The target is a HEAT repeat domain-containing protein from Pseudomonadota.

Target sequence: METKDDVVGSLHEIYKNSGAGTSRQLAAVRALGRAGGPKAAQLLWQIYEGTSAGSVTQMACIAALGESARGF

Starting nanobody, numbered sequentially along the chain: QVQLVESGGGSVQAGGSLRLSCAASGSTSSIKIMGWFRQAPGKEREGVAALVVKGGDTYYANSVKGRFTVSLDNAKNTVYLQMNSLKPEDTALYYCAALARLSGSSSGGGWKAYWGQGTQVTVSA

Computed backbone of the complex, before any changes:
């Protein structure tokens, strides 16, 4: 049985294996936000803290963090 | 625990402005993100704007960029949504949300989400 935490973990792996700022990386970030919940919020927060201010990845993280609230 | 109370909703003609407020109370020091969502009848709730409390970074949905501004008054623990150049498409129930990190753990076990009850915004043509 696949859990939301398993899906979130898989999306995080896609993020880590994607080049910075690429459409694949940004899609993974958006999907983390859509999945939502505490694990997704934690991972998105870690990504946010590690991204450059104003980068496309940081902007996607802020959006995804907001979206993640729906999955709690 | 955190309580969120929205206010400032109402009816306005297209082209008008409204300012929504979301007052946070309770364990507010743990809040990391505050944001605004909206839900029109028959539609999924969608994110409108978000603000990272530390540093003030913001995000806006494409449909509201240039028209809406999110801001925070830390002294009052209140986030605002200034909505200008309103359109009938902006008609919705607007919700405030907060994400809080309730522990120092890096593993993610301490995150919580809080929601307000919503405030209605109606924009007539």
């Amino acid at each position: 049985m696949e859990t939301k935490d398993d899906v979130v973990g898989s999306l995080h792996e896609i993020y880590k294996n994607s080049g910075a700022g690429t459409s694949r990386q940004l899609a993974a970030v958006r999907a983390l936000g859509r999945a939502g919940g505490p694990k997704a919020a934690q991972l998105l927060w870690q990504i946010y803290e590690g991204t450059s201010a104003g980068s496309v990845t940081q902007m996607a993280c802020i959006a995804a963090l907001g979206e993640s609230a729906r999955g709690f | 625990q955190v309580q969120l109370v929205e206010s400032g909703g109402g009816s306005v003609q297209a082209g008008g402005s409204l300012r929504l407020s979301c007052a946070a109370s309770g364990s507010t020091s743990s809040i990391k993100i505050m944001g605004w969502f909206r839900q029109a009848p028959g539609k999924e709730r969608e994110g409108v704007a978000a603000l990272v409390v530390k540093g003030g970074d913001t995000y806006y949905a494409n449909s509201v960029k240039g028209r809406f501004t999110v801001s925070l008054d830390n002294a009052k623990n209140t986030v605002y949504l200034q909505m200008n150049s309103l359109k009938p498409e902006d008609t919705a129930l607007y919700y405030c949300a907060a994400l809080a990190r309730l522990s120092g753990s890096s593993s993610g076990g301490g995150w919580k989400a809080y929601w307000g009850q919503g405030t209605q915004v109606t924009v007539s043509a």

All structures, and all judgments of whether binding rose, fell or held, were computed rather than measured.

## Mutant 1: Y59L

Y59, in the binder's CDR2, rested against the target's helical residues I62 and A63. Substituting leucine gave a large predicted loss relative to the starting design, which remained the running best. The mutant could not be placed reliably on the target. Leucine is also hydrophobic, so the site probably needed the reach or flat face of the aromatic ring.

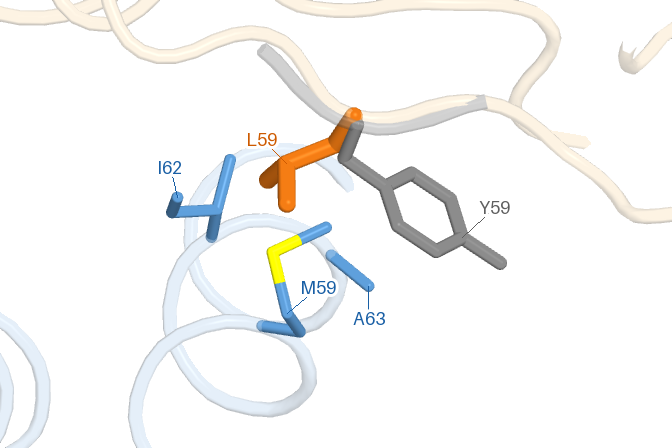
Y59L overlaid on the earlier pose near target M59, I62 and A63, with the old side chain gray, the new one orange and target residues blue. Each close-up shows one of several predicted models, with close polar atoms joined by dashes; the description keeps to bonds found in a majority of the models.

## Mutant 2: A50M+L99Q

The binder's A50, in CDR2, only grazed target I62, while L99, in CDR3, sat against target L65, A69 and F72. The pair was predicted to bind far more weakly and was dropped. No dependable complex emerged. A polar amide is a poor partner for that hydrophobic patch, but this mutant alone could not separate the two substitutions.

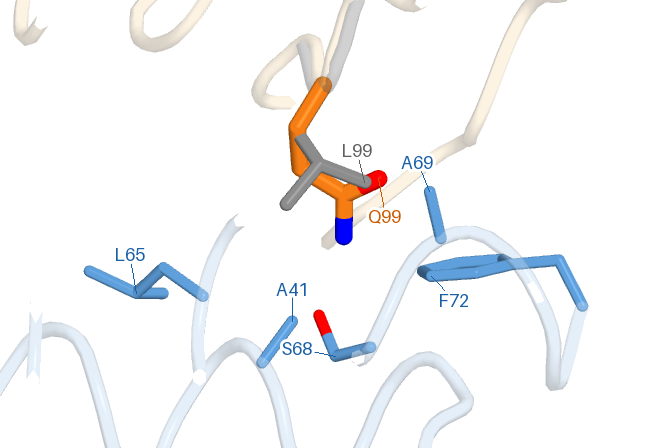
L99Q overlaid on the earlier pose near target L65, A69 and F72.

## Mutant 3: G108A+K112Y

Both positions lay in CDR3, where G108 brushed target P38 and Q42, and K112 brushed target F72. The result was a predicted gain, and this mutant became the running best.

A108 lightly touched Q42, Y112 still made only slight contact with F72, and the binder's W111 lost its hydrogen bond to Q42. These contacts did not explain the gain. Replacing glycine may have stiffened the loop, but neither substitution was tested alone.

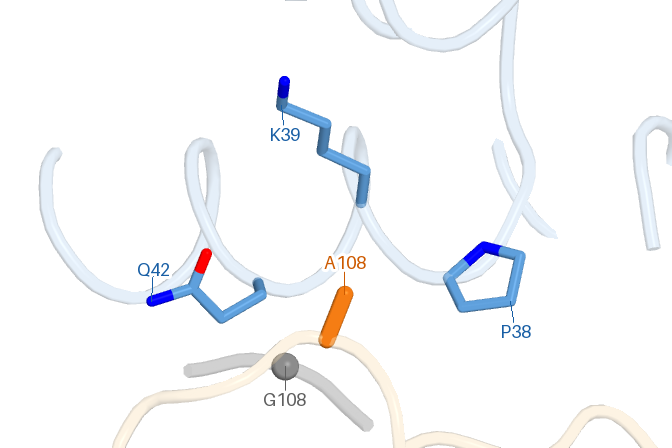
G108A beside target P38, K39 and Q42.

## Mutant 4: K32E

K32, in the binder's CDR1, lay against target W45. With glutamate there, the design was predicted to bind much more weakly and was set aside. Its position on the target became uncertain. Lysine can lay its long hydrocarbon stem along a tryptophan and offer a positive charge to the ring face. Glutamate, shorter and negative, plausibly gave up both advantages.

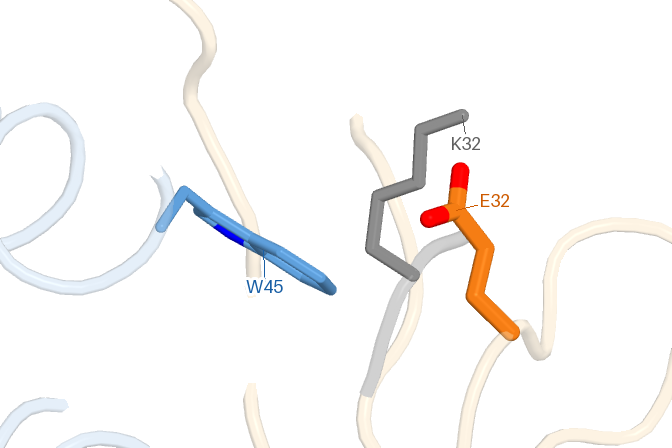
K32E beside target W45.

## Mutant 5: D57T

The binder's D57, in CDR2, formed a hydrogen bond with target Y48 and leaned on I62. Threonine brought a large predicted loss, leaving the running best unchanged. The modelled complex was too uncertain to read. Threonine can form hydrogen bonds, but its neutral hydroxyl sits close to the backbone and probably could not replace a carboxylate as the partner for Y48.

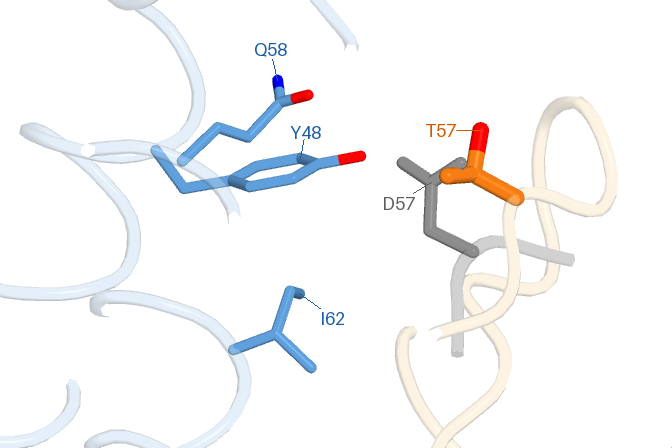
D57T among target Y48, Q58 and I62.

## Mutant 6: L99P+R101S

This mutant changed two CDR3 residues: L99, which met target L65, A69 and F72, and R101, which skimmed target W45. A large predicted loss ruled it out, and no clear binding arrangement remained. Proline lacks leucine's reach and constrains the backbone, so it may have disturbed both patch and loop. The share due to R101S was unknown.

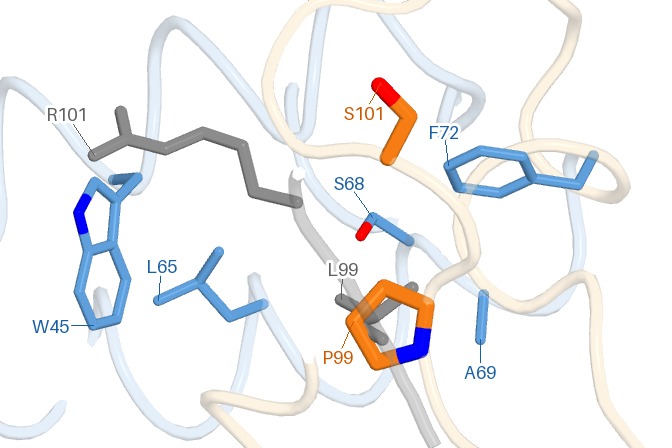
L99P+R101S overlaid on the earlier pose near target W45, L65, A69 and F72.

## Mutant 7: Y59L+L99I

The binder's Y59 covered target I62 and A63, and its L99 covered L65, A69 and F72. Changing both left a design predicted to bind far more weakly than the running best, with no trustworthy placement. Y59L had already been damaging alone, so this mutant revealed little about whether isoleucine, which branches nearer the backbone, could stand in for leucine.

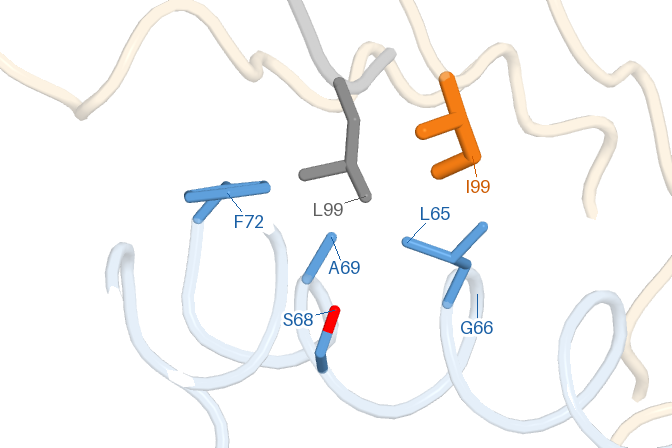
L99I beside target L65, A69 and F72.

## Mutant 8: D57M+W111L

D57 supplied the binder's hydrogen bond to target Y48 and touched I62. W111, in CDR3, spread across target P38, A41, Q42, W45 and F72. The predicted loss was large, and neither substitution was kept. The docking was unresolved. Methionine is a poor hydrogen-bond partner, and leucine covers much less surface than tryptophan, so either could have been responsible.

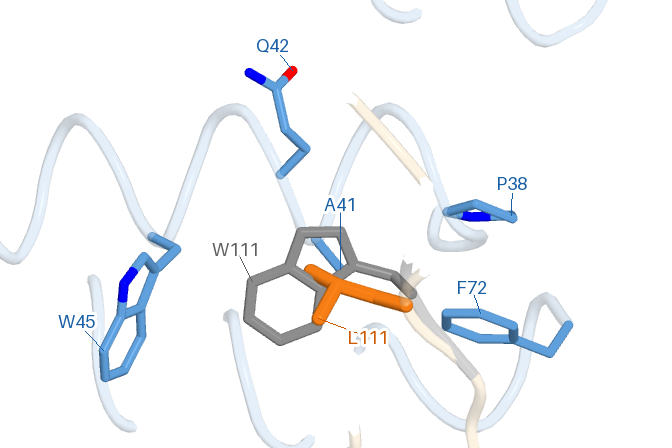
W111L overlaid on the earlier pose near target P38, A41, Q42, W45 and F72.

## Mutant 9: L99H+R101I

In the binder's CDR3, L99 nestled against target L65, A69 and F72, while R101 had only a glancing contact with W45. This pair was predicted to bind much more weakly and was discarded. No reliable interface could be described. Histidine's polar ring probably suited the hydrophobic patch poorly, although isoleucine at 101 may also have hurt.

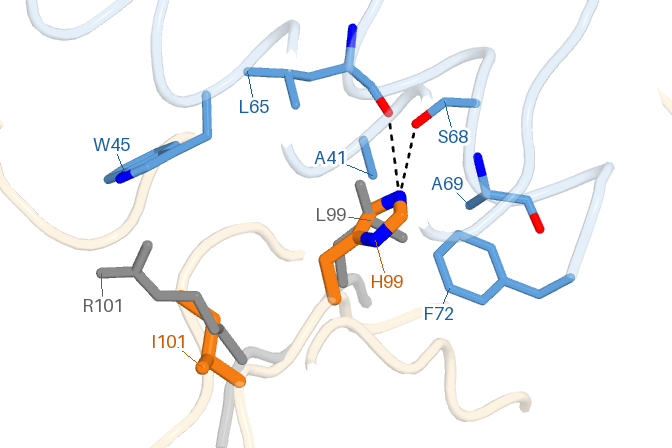
L99H+R101I near target W45, L65, A69 and F72.

## Mutant 10: L99Q+S107G

Here the binder's L99, on target L65, A69 and F72, changed together with S107, a CDR3 residue without lasting target contact. The running best stayed in place after a large predicted loss. The mutant found no well-defined position. Glutamine at 99 had now accompanied losses with two different partners, making it the likelier cause, though glycine could have loosened the loop.

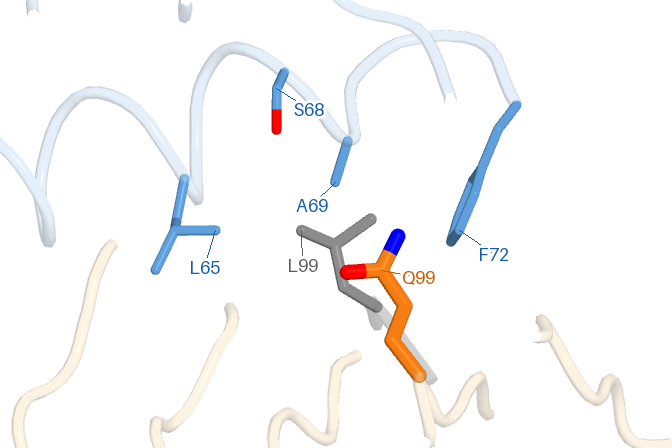
L99Q beside target L65, S68, A69 and F72.

## Mutant 11: L99G+A108G

This mutant removed the binder's L99 side chain from target L65, A69 and F72, and returned A108, which grazed Q42, to glycine. It was predicted to bind far more weakly and was not carried forward. The complex was poorly defined. The starting design had docked with G108, so the emptied space at 99 was the more likely problem.

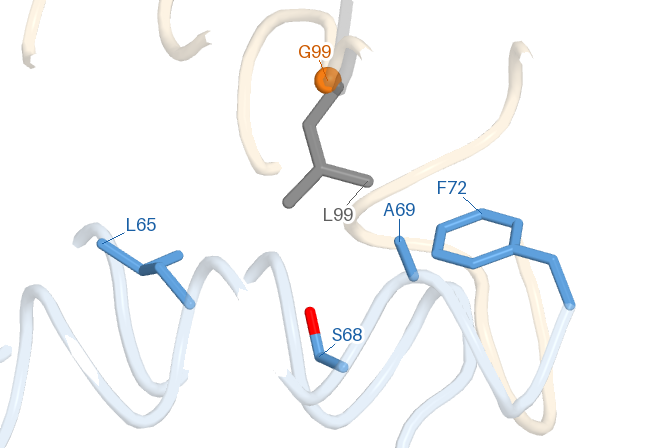
L99G overlaid on the earlier pose near target L65, S68, A69 and F72.

## Mutant 12: L99H+R101N

The binder's L99 again changed alongside R101, the former seated on target L65, A69 and F72 and the latter at the edge of W45. The outcome was a large predicted loss, with no credible placement, and the pair was dropped. Hydrophobic and polar replacements at 101 had now fared alike. That pointed toward the shared histidine, although both mutants also lacked the arginine.

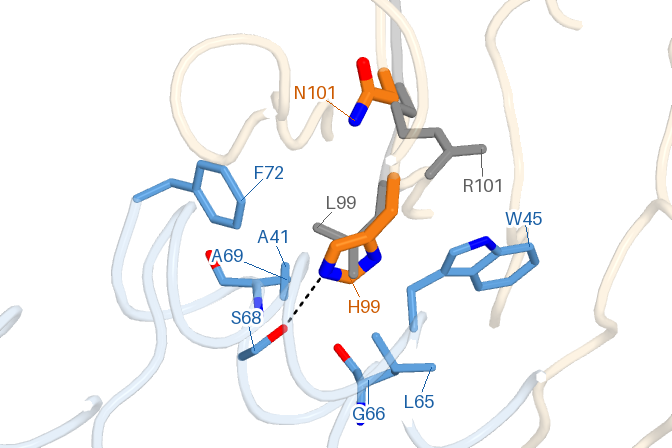
L99H+R101N near target W45, L65, A69 and F72.

## Mutant 13: I33L+T58A

The binder's I33, in CDR1, contacted target W45 and L65, while T58, in CDR2, brushed target M59 and I62. The mutant was predicted to bind more tightly and became the running best.

L33 kept the contact with L65 but not W45, and A58 only skimmed M59. The contacts had thinned, so they offered no explanation. Leucine's different branching or alanine's smaller size may have eased the fit, but neither could be credited separately.

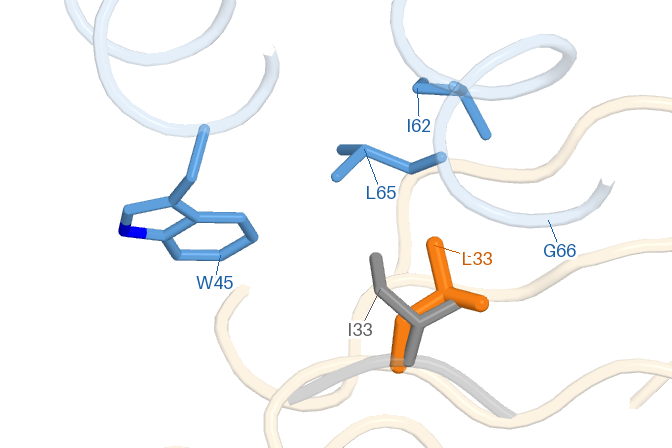
I33L among target W45, I62, L65 and G66.

## Mutant 14: D57H+L99Q

In the running best, D57 was hydrogen-bonded to target Y48, and L99 still lay on L65, A69 and F72. Replacing both produced a large predicted loss, so both were retained. The mutant's docking was unreliable. Histidine changed the charge and shape of Y48's partner, while glutamine put a polar group on hydrophobic surface. Either might have sufficed.

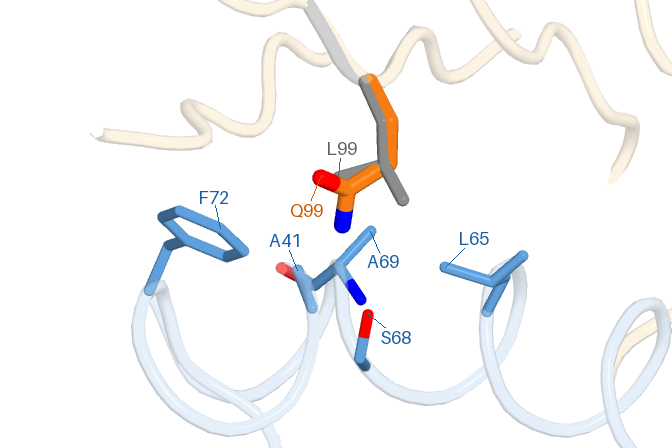
L99Q overlaid on the earlier pose near target L65, A69 and F72.

## Mutant 15: A50M

The binder's A50 made only a marginal contact with target I62. Methionine, introduced alone, gave a predicted gain and joined the running best.

M50 reached target G66. A glycine in a helix leaves a shallow hollow, which the long, flexible methionine probably filled. This also suggested that L99Q had driven the loss in mutant 2, although the rest of the binder had changed since then.

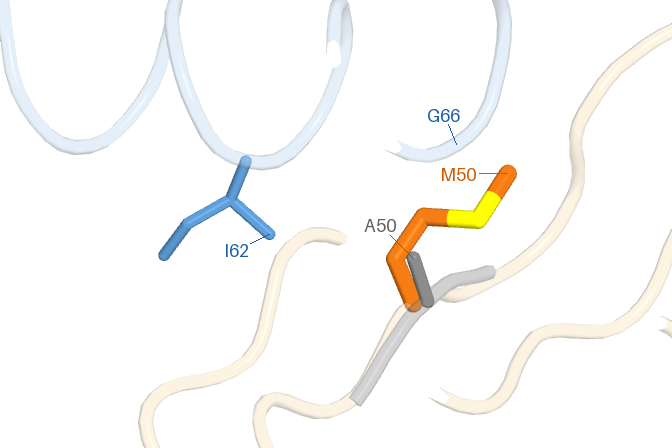
A50M beside target I62 and G66.

## Mutant 16: L33D+Y59L

The binder's L33 lay against target L65, and Y59 against I62 and A63. The combination was predicted to bind much more weakly and was rejected. No convincing complex formed in the model. Pressing aspartate's charge against a leucine would probably be costly, but Y59L had caused a large loss alone, so the effect of L33D stayed unknown.

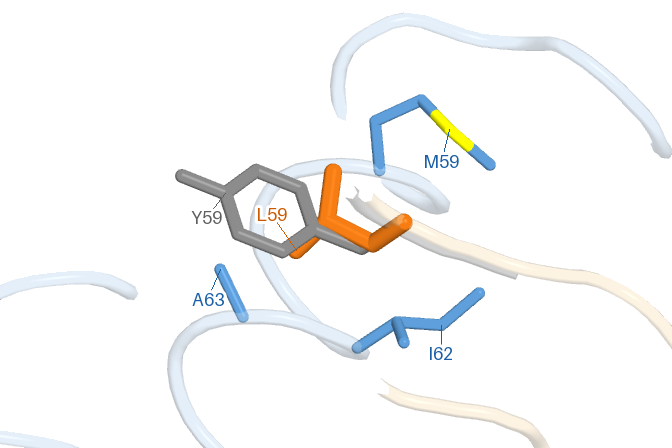
Y59L overlaid on the earlier pose near target M59, I62 and A63.

## Mutant 17: K54Q+W111G

K54, in the binder's CDR2, had no persistent target contact, whereas W111 spanned target P38, A41, Q42, W45 and F72. A large predicted loss followed, and the running best was unchanged. The mutant's placement was uncertain. Removing the broad tryptophan ring was the likelier cause, consistent with mutant 8, though W111 was never changed alone.

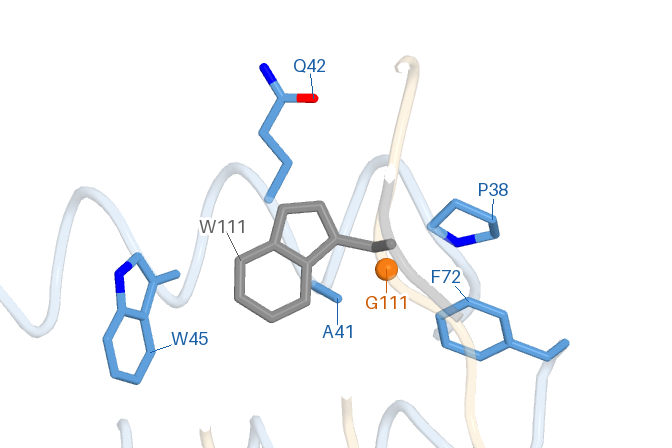
W111G overlaid on the earlier pose near target P38, A41, Q42, W45 and F72.

## Mutant 18: K32N+L99F

The binder's K32 rested on target W45, and L99 on L65, A69 and F72. This mutant was predicted to bind far more weakly and was not kept. It had no dependable interface. Asparagine, like glutamate earlier, lacked lysine's length and positive charge. Phenylalanine was hydrophobic but possibly too bulky, and the two effects could not be separated.

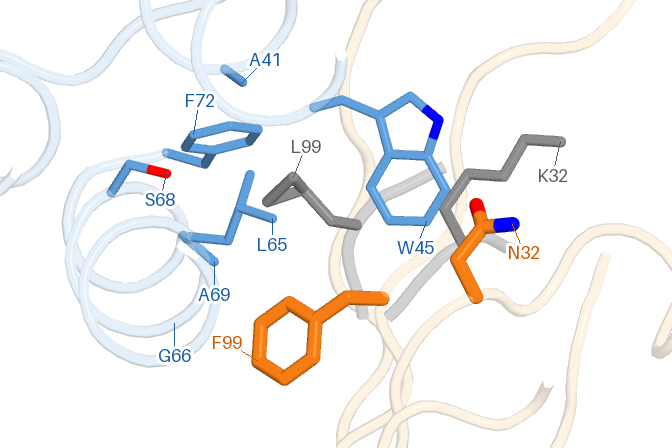
K32N+L99F near target W45, L65, A69 and F72.

## What the target wants

The best design was mutant 15, carrying I33L+A50M+T58A+G108A+K112Y. It showed a large predicted gain over the start, with a confidently modelled interface.

Final sequence: QVQLVESGGGSVQAGGSLRLSCAASGSTSSIKLMGWFRQAPGKEREGVAMLVVKGGDAYYANSVKGRFTVSLDNAKNTVYLQMNSLKPEDTALYYCAALARLSGSSSAGGWYAYWGQGTQVTVSA

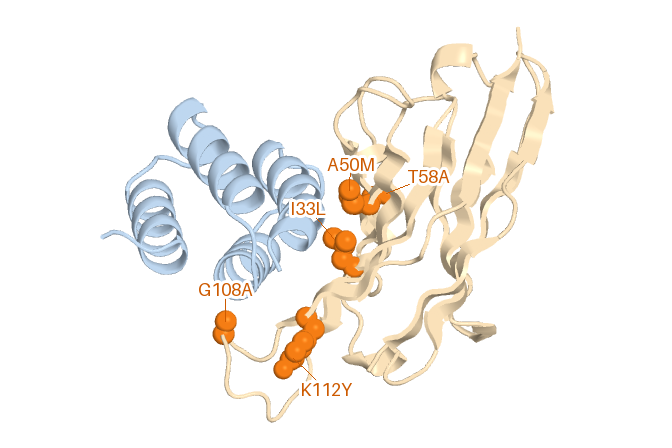
The final complex, with the target pale blue, the binder pale orange and side chains that differ from the start as orange spheres.

The predictions favored a mostly hydrophobic fit to the target's helices. Binder L99 covered target L65, A69 and F72, while W111 spanned the surface from P38 to W45 and reached F72. Around them, binder L33 met L65, V52 met W45, Y48 and I62, A108 met K39, A113 met A69 and F72, and framework W115 met A69 and R70.

Single substitutions gave the clearest guidance. The predictions favored lysine at binder position 32 against target W45, and tyrosine at 59 over I62 and A63. They also favored aspartate at 57, which ended up hydrogen-bonded to Y48 and Q58, and methionine at 50, which joined framework F37 over target G66.

The changes to avoid were a negative charge at 32, loss of the carboxylate at 57 and loss of the ring at 59. Every mutant that replaced L99 or W111 also suffered a large predicted loss, though always with a second substitution present. Overall, the predictions favored keeping these anchors and adjusting the lightly engaged positions around them.